A site that mixes exposed hydrocarbon with charged side chains asks a binder to cover the greasy parts without burying charges that have no partner. Here that surface is spread across helix and loop in a CopG family ribbon-helix-helix protein from Paracoccaceae. All structures and binding outcomes here are computed predictions, untested by experiment.

Target sequence: MRESDDMTQHRLVTLRLPTDLIAKIEAAARLQEETPAELIRRSLSDALREAPSVVQKNEMAVITAAFDKAQGWLDLQAKLRKAGFVLRLEDERLGLHEWPSDRFVLWIEEIGHSLTDLMLQYRAPFPGALTRRAGLAPREVGVTGRGRHPGRAA

Starting binder: SKDELLKELKEVIKRASVDFSKKDRKELEKYFKEVKKLVNKPEPDSDEILKPAMKMVKIFEKYLIKNLEDYKISFNILYELL

The predicted pose of the binder on its target:
Amino acid sequence: MRESDDMTQHRLVTLRLPTDLIAKIEAAARLQEETPAELIRRSLSDALREAPSVVQKNEMAVITAAFDKAQGWLDLQAKLRKAGFVLRLEDERLGLHEWPSDRFVLWIEEIGHSLTDLMLQYRAPFPGALTRRAGLAPREVGVTGRGRHPGRAA
Amino acid sequence: SKDELLKELKEVIKRASVDFSKKDRKELEKYFKEVKKLVNKPEPDSDEILKPAMKMVKIFEKYLIKNLEDYKISFNILYELL
Repeated sequence: MRESDDMTQHRLVTLRLPTDLIAKIEAAARLQEETPAELIRRSLSDALREAPSVVQKNEMAVITAAFDKAQGWLDLQAKLRKAGFVLRLEDERLGLHEWPSDRFVLWIEEIGHSLTDLMLQYRAPFPGALTRRAGLAPREVGVTGRGRHPGRAA
Repeated sequence: SKDELLKELKEVIKRASVDFSKKDRKELEKYFKEVKKLVNKPEPDSDEILKPAMKMVKIFEKYLIKNLEDYKISFNILYELL
């Protein structure tokens, strides 16, 4: 139940790198218009991402039909979940994952869709992006010490 | 867990429906009971859950201007229950 304290933490790490690698990093970062640190962090995140799961032809056909036929986000979720998949929002993109293993399969752009296009088609934001707290009005106990009401605007 | 999601949804309904018409509150409660029953089946079927879930979203959409946050929360919960 301890989710409200999970903030992104950063630690300083120092590495010795070959000078020619440093030069390449600096050149690539300049071309991409980002800092060397941003380039390194992004590259490590990409490299350490788990290998994608393999999807069989029949599963791909079901996935494709789900995107083609769905009439909204809940309809899409129902169709994908029945086929053993779920959508996750990561870095402004939707990734298809296996369910319940949660292993990454593909970005929906790889099969011709995008978060923006689906939002326009369904006329609604992706509902899976909302982060909820255990009882919003800050609460202590496993249920919520203030669990009376997640009195938001009031 | 499913039980926590259903509990949260019930609380959202109680909070948001204060401003709804009597008819819409009654229908919203009816569909919530249907969703709860279907989610708690030994082998839940998302196709069966989808229909009452979509009806609940449609009701919240009628009151979107004053209840945007509760609409988003209910939409998310129903999405996760499927």

The 82-residue minibinder engages mainly through its third helix. Its Leu50, Met54, Phe75 and Tyr79 gather around the target's Leu74, while its Asp47 and Glu8 form salt bridges with the target's Lys82 and Arg132, respectively. Each candidate is compared with its parent, the best design so far.

## Candidate 1: Leu78 and Tyr79

Isoleucine in place of Leu78, with arginine in place of Tyr79, gives a far poorer predicted binder. In the parent, Leu78 only grazes the target's Leu74, but Tyr79 lies against target Leu74, Phe126, Pro127 and Gly128 and hydrogen-bonds to Gln77. The candidate has no reliable pose. A charge may be unwelcome in that largely nonpolar setting, though either substitution could be responsible.

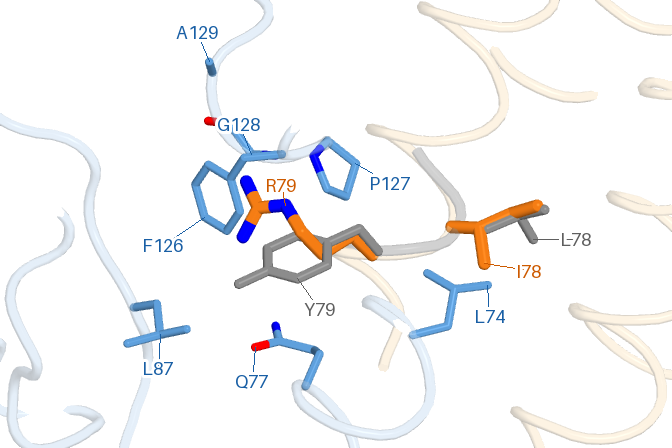
Arg79 and Ile78 are overlaid on the parent's pose near target Leu74, Gln77 and Pro127, with old side chains gray, new ones orange and target residues blue. Here and below, any dashes link polar atoms that lie close in one sampled model; only those that persist from model to model count as bonds in the text.

## Candidate 2: Leu5

Glycine in place of Leu5 is computed to be unfavorable. This first-helix leucine just brushes the target's Arg132, and glycine keeps no steady contact. The binder shifts, bringing its Glu8 against target Leu136. With so little direct contact at stake, glycine's tendency to loosen a helix is a plausible cause.

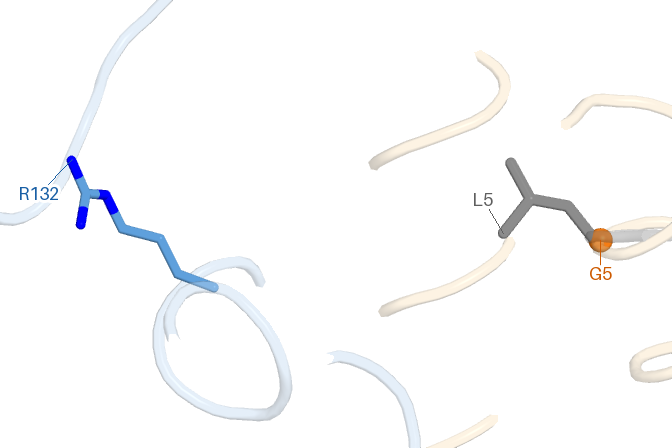
Glycine in place of Leu5 is shown with target Arg132.

## Candidate 3: Glu69 and Ile77

With glutamine in place of Glu69 and histidine in place of Ile77, the design is far inferior by the score. Both sit on the third helix, where Glu69 has no stable target partner and Ile77 rests against the target's Arg132. The candidate cannot be placed with confidence, so its contacts offer no explanation.

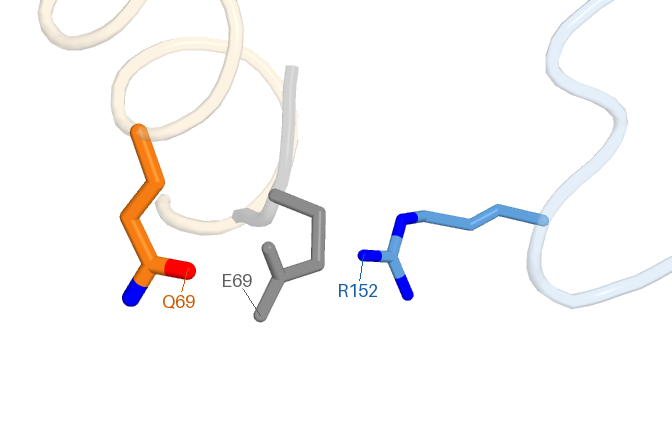
Glutamine in place of Glu69 is laid onto the parent's pose, with target Arg152.

## Candidate 4: Ser46

Alanine in place of Ser46 is computed to be neutral. Either small side chain packs from the third helix against the target's Ala78, suggesting that the hydroxyl contributes little. The pose moves and binder Glu8 gains packing on target Arg132, but the starting design remains the parent.

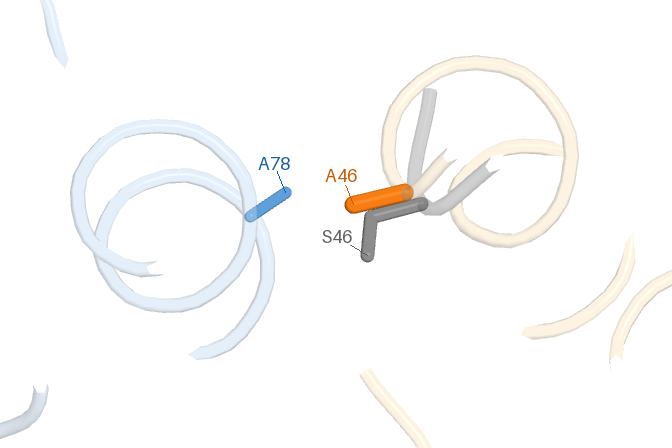
Alanine in place of Ser46 appears beside target Ala78.

## Candidate 5: Glu8

Glycine in place of Glu8 is expected to leave affinity about the same, and is not kept. The first helix loses its salt bridge to target Arg132. As the pose shifts, binder Asn76 trades its hydrogen bond to the backbone of target Pro127 for packing, and binder Tyr79 reaches target Trp73. The salt bridge appears dispensable, perhaps because water competes well for those charges.

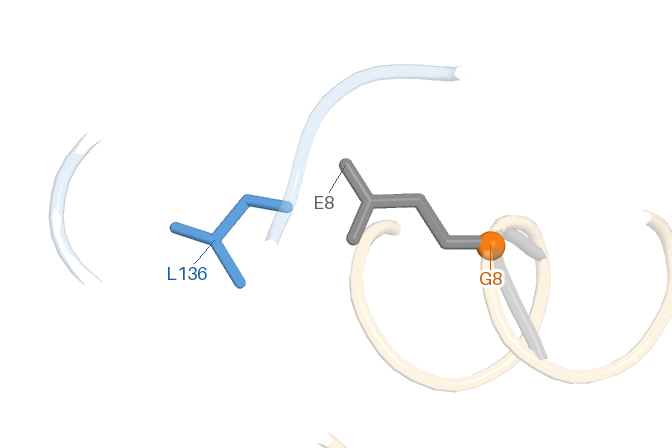
Glycine in place of Glu8 is shown with target Leu136, the parent laid onto the new pose.

## Candidate 6: Val57

Aspartate in place of Val57 makes a better predicted binder and becomes the parent. On the third helix, valine scarcely reaches the target's Leu74, whereas aspartate packs against it. A carboxylate is an odd partner for leucine, so the benefit may come from the accompanying change of pose. Binder Leu64 now meets Ala124 and Pro125 in the target's loop, and binder Met54 meets target Asp75, while the binder's Ser46, Leu50 and Ile73 give up contacts.

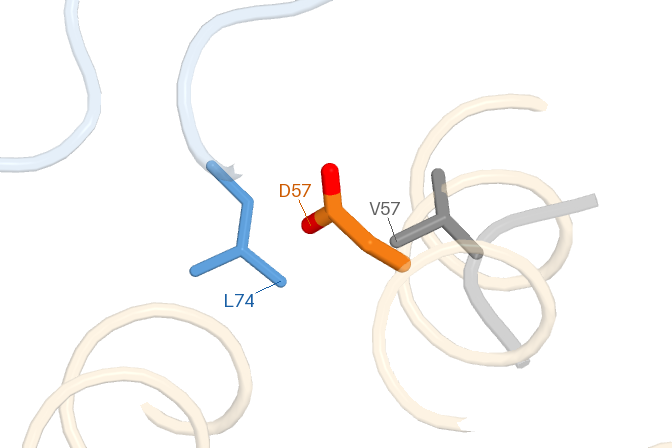
Aspartate in place of Val57 is drawn next to target Leu74.

## Candidate 7: Phe75 and Ile77

Isoleucine in place of Phe75, together with tryptophan in place of Ile77, is computed to be strongly unfavorable. The parent's Phe75 spans the target's helix and loop, touching Trp73, Leu74, Gln77 and Pro127, while its Ile77 no longer has a steady partner. No dependable pose emerges. Losing the bridging ring is a reasonable suspect, though the added bulk at 77 may also matter.

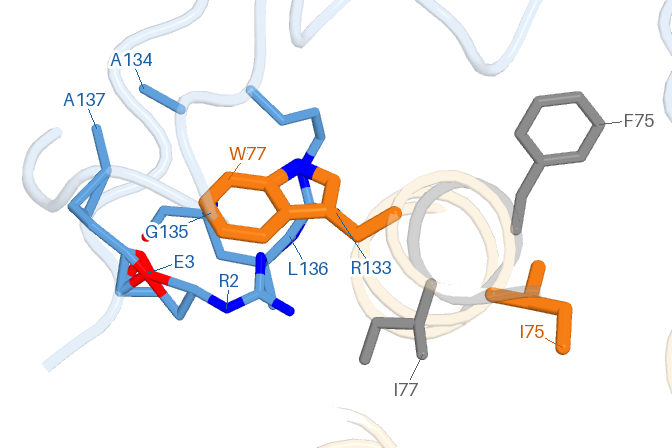
Trp77 and Ile75 are overlaid on the parent's pose, with target residues including Arg133, Ala134 and Leu136.

## Candidate 8: Met54

Isoleucine in place of Met54 is expected to reduce affinity. Both contact target Asp75, but the binder moves and its Asn76 loses the hydrogen bond to the backbone of target Pro127. Candidate 5 sheds that bond without penalty, so it is an incomplete explanation. Possibly a β-branched side chain fits this part of the third helix less comfortably than flexible methionine.

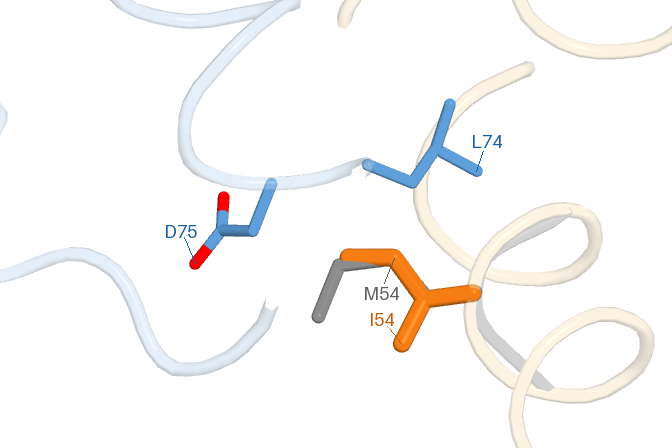
Isoleucine in place of Met54 is shown near target Leu74 and Asp75, the parent laid onto the new pose.

## Candidate 9: Tyr79 and Leu82

Glutamate in place of Tyr79 and tyrosine in place of Leu82 yield a much poorer predicted binder. Glu79 keeps the backbone hydrogen bond to target Arg81 and bonds to target Gln77, but lacks the ring's packing against that arginine. At the binder's tip, Tyr82 retains contact with target Ala78, adding packing on Leu74 and hydrogen bonds to the Gln77 and Ala78 backbone. These new bonds may not repay the cost of stripping water from polar groups.

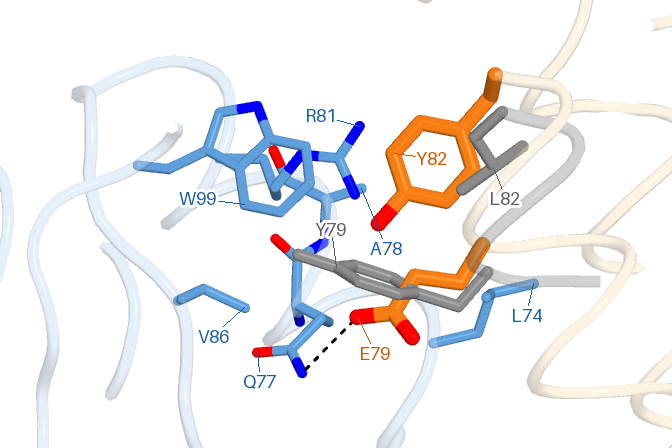
Glu79 and Tyr82 appear with target Leu74, Gln77, Ala78 and Arg81.

## Candidate 10: Phe75 and Ile77

Isoleucine in place of Phe75, this time with alanine in place of Ile77, is far inferior by the score. Again the binder cannot be reliably positioned. Since small and large residues at 77 fare alike, suspicion falls on the shared loss of the ring against target Trp73, Leu74 and Pro127. Still, candidate 3 also loses its pose with Ile77 replaced and Phe75 intact.

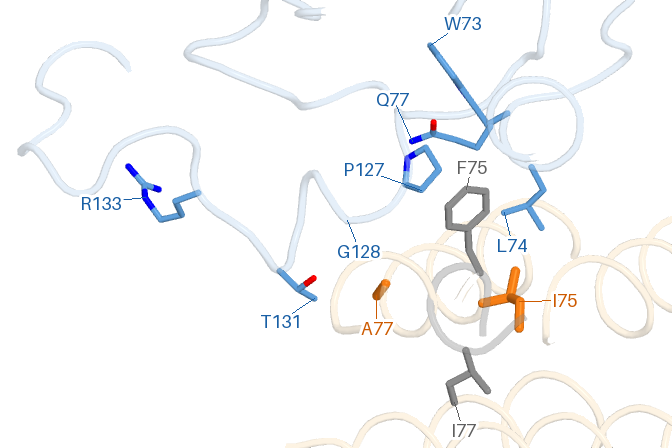
Ile75 and Ala77 are shown with target Trp73, Leu74, Gln77 and Pro127.

## Candidate 11: Lys2

Arginine in place of Lys2 is roughly equivalent by the score, so the parent stands. Neither side chain holds a target contact from the start of the first helix, and the charge is conserved. Binder Asn76 picks up packing on target Ala129 without evident benefit.

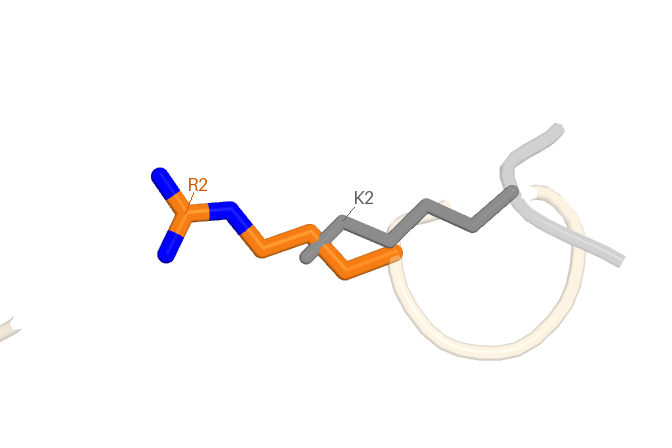
Arginine in place of Lys2 is shown with no target residue near enough to draw.

## Candidate 12: Met56 and Tyr79

Isoleucine in place of Met56, with methionine in place of Tyr79, is expected to enhance affinity, and both carry forward. Position 56 on the third helix has no steady target contact before or after. Met79 preserves packing on target Gln77 and the backbone hydrogen bond to Arg81, and also reaches Leu74. In the shifted pose, binder Leu68 takes over from Leu64 on target Pro125, and binder Phe75 adds target Gly128. A pliable nonpolar chain may suit this spot, though an indirect contribution from Ile56 is possible.

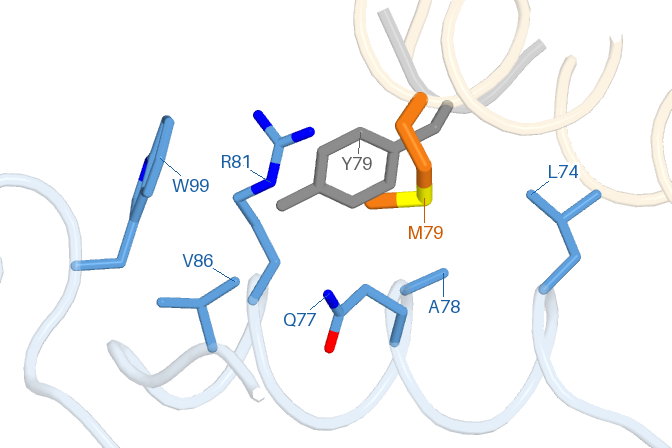
Methionine in place of Tyr79 is drawn among target Leu74, Gln77, Ala78 and Arg81.

## Candidate 13: Lys72 and Phe75

Valine in place of Lys72 and threonine in place of Phe75 are computed to be highly unfavorable together. Where lysine touches target Pro127, valine also reaches Pro125 and Leu130. Threonine, however, keeps only target Pro127, giving up Trp73, Leu74, Gln77 and Gly128, and binder Tyr71 slips off that proline. The likeliest reading is that extra loop packing cannot replace a ring spanning the site.

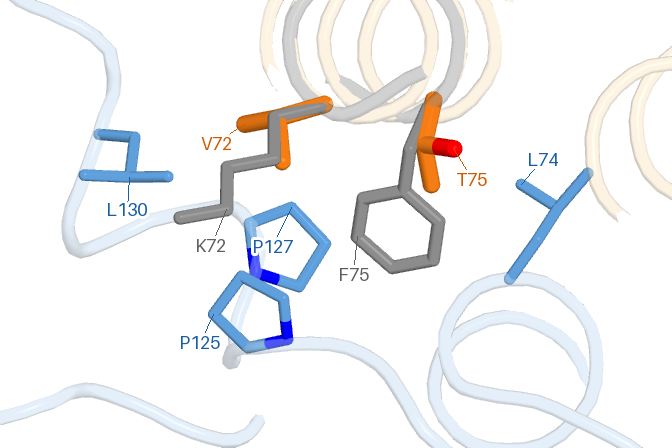
Thr75 and Val72 appear with target Leu74, Pro125, Pro127 and Leu130, the parent laid onto the new pose.

## Candidate 14: Glu61 and Tyr71

Aspartate in place of Glu61, combined with histidine in place of Tyr71, is expected to reduce affinity sharply. Midway along the third helix, the shorter acid loses a glancing contact with target Tyr122. Tyrosine covers target Ala124 and Pro127, whereas histidine retains only the proline. The pose shifts, and binder Lys58 loses its hydrogen bond to the backbone of target Gln71. Thinner coverage of the loop may contribute, but neither substitution is tested alone.

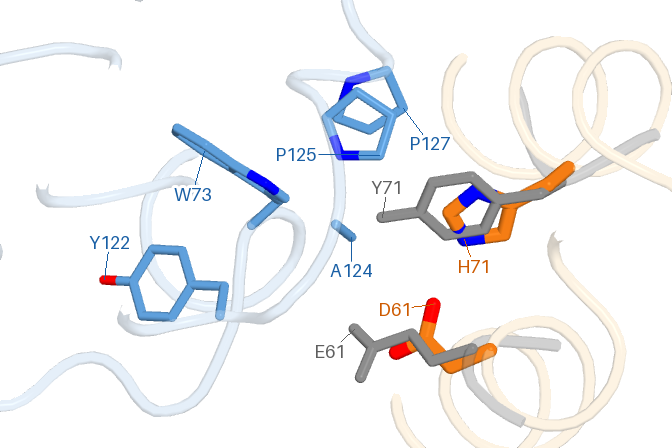
His71 and Asp61 are shown with target Tyr122, Ala124 and Pro127.

## Candidate 15: Asn40 and Glu61

With leucine in place of Asn40 and valine in place of Glu61, the design is superior by the score and becomes the parent. Position 40, on the second helix, makes no lasting target contact in either form. Val61 packs against the target's Arg123 and Ala124, where glutamate only skims Tyr122. This compact hydrophobic contact is the visible gain, although Leu40 may share the credit. Binder Lys58 again loses its hydrogen bond, which therefore seems inessential.

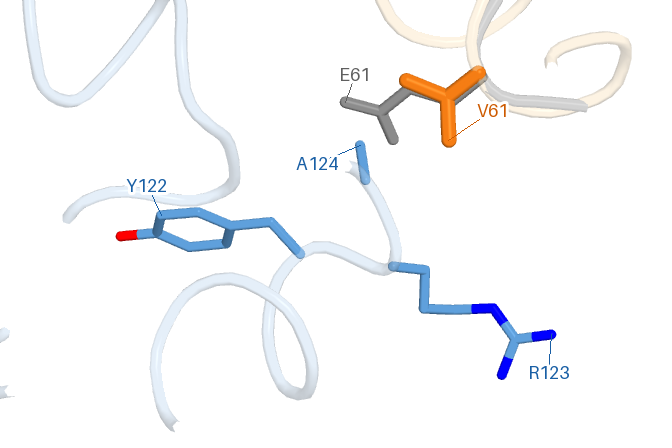
Valine in place of Glu61 is drawn with target Tyr122, Arg123 and Ala124, the parent laid onto the new pose.

## Candidate 16: Lys72 and Met79

Methionine in place of Lys72 and tyrosine in place of Met79 produce a poorer predicted binder. Met72 extends beyond target Pro127 to Pro125 and Leu130, and the pose shifts. Tyr79 keeps methionine's contacts with target Leu74, Gln77 and Arg81 but misses Ala78. That fits a preference for flexibility at 79, though removing the lysine could also be costly.

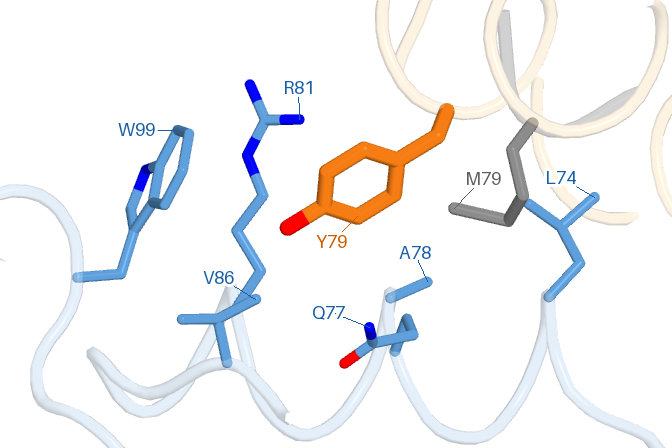
Tyrosine in place of Met79 appears among target Leu74, Gln77, Ala78 and Arg81.

## Candidate 17: Asp47 and Met79

Tryptophan in place of both Asp47 and Met79 is computed to be unfavorable. Trp47 exchanges the salt bridge with target Lys82 for packing against target Lys79 and Lys82. The binder's Trp79 reaches target Val86 and Trp99, but leaves Leu74 and Ala78 and loses the backbone hydrogen bond to Arg81. Binder Phe75 also parts from target Gly128. Either ring may displace interactions worth more than those it adds.

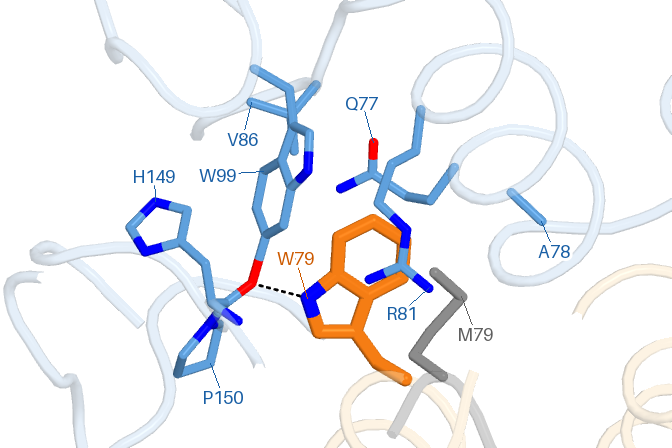
Tryptophan in place of Met79 is shown with target Gln77, Arg81, Val86 and Trp99.

## What the predictions favor

The best design is candidate 15, carrying Leu40, Ile56, Asp57, Val61 and Met79. It is a far better predicted binder than the start, with a confidently modelled interface.

Final binder: SKDELLKELKEVIKRASVDFSKKDRKELEKYFKEVKKLVLKPEPDSDEILKPAMKIDKIFVKYLIKNLEDYKISFNILMELL

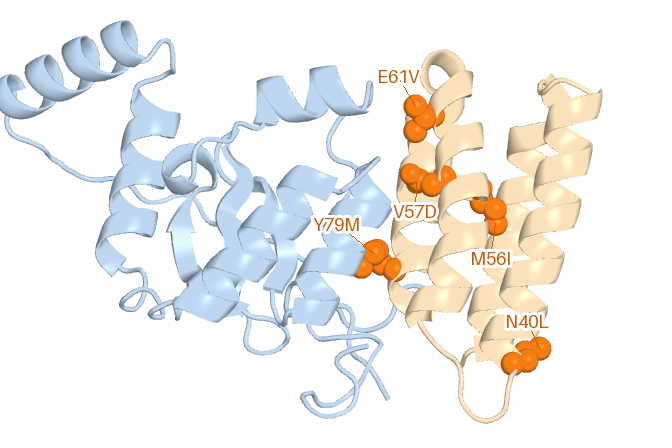
The final complex shows the target in pale blue and the binder in pale orange, with side chains that differ from the start as orange spheres.

The predictions favor a long helix whose mostly nonpolar face covers both the target's Leu74 region and its loop from Arg123 to Gly128. The binder's aromatic Phe75 joins these patches. Its Leu50, Asp57, Leu78 and Met79 surround target Leu74, its unbranched Met54 lies on target Asp75, and its acidic Asp47 pairs with target Lys82. Along the loop, the binder offers compact Val61, aliphatic Leu64 and Leu68, the Tyr71 ring and the long chain of Lys72.

At binder position 79, flexible methionine accompanies the best results, while charged residues accompany large predicted losses and aromatic replacements more moderate ones. The predictions also discourage shrinking Phe75 or Tyr71, replacing Ile77, β-branching at 54 and glycine at 5. Many of these preferences come from paired substitutions and remain inferences. Added contacts alone are a poor guide, especially when they cost the packing that links the target's helix to its loop.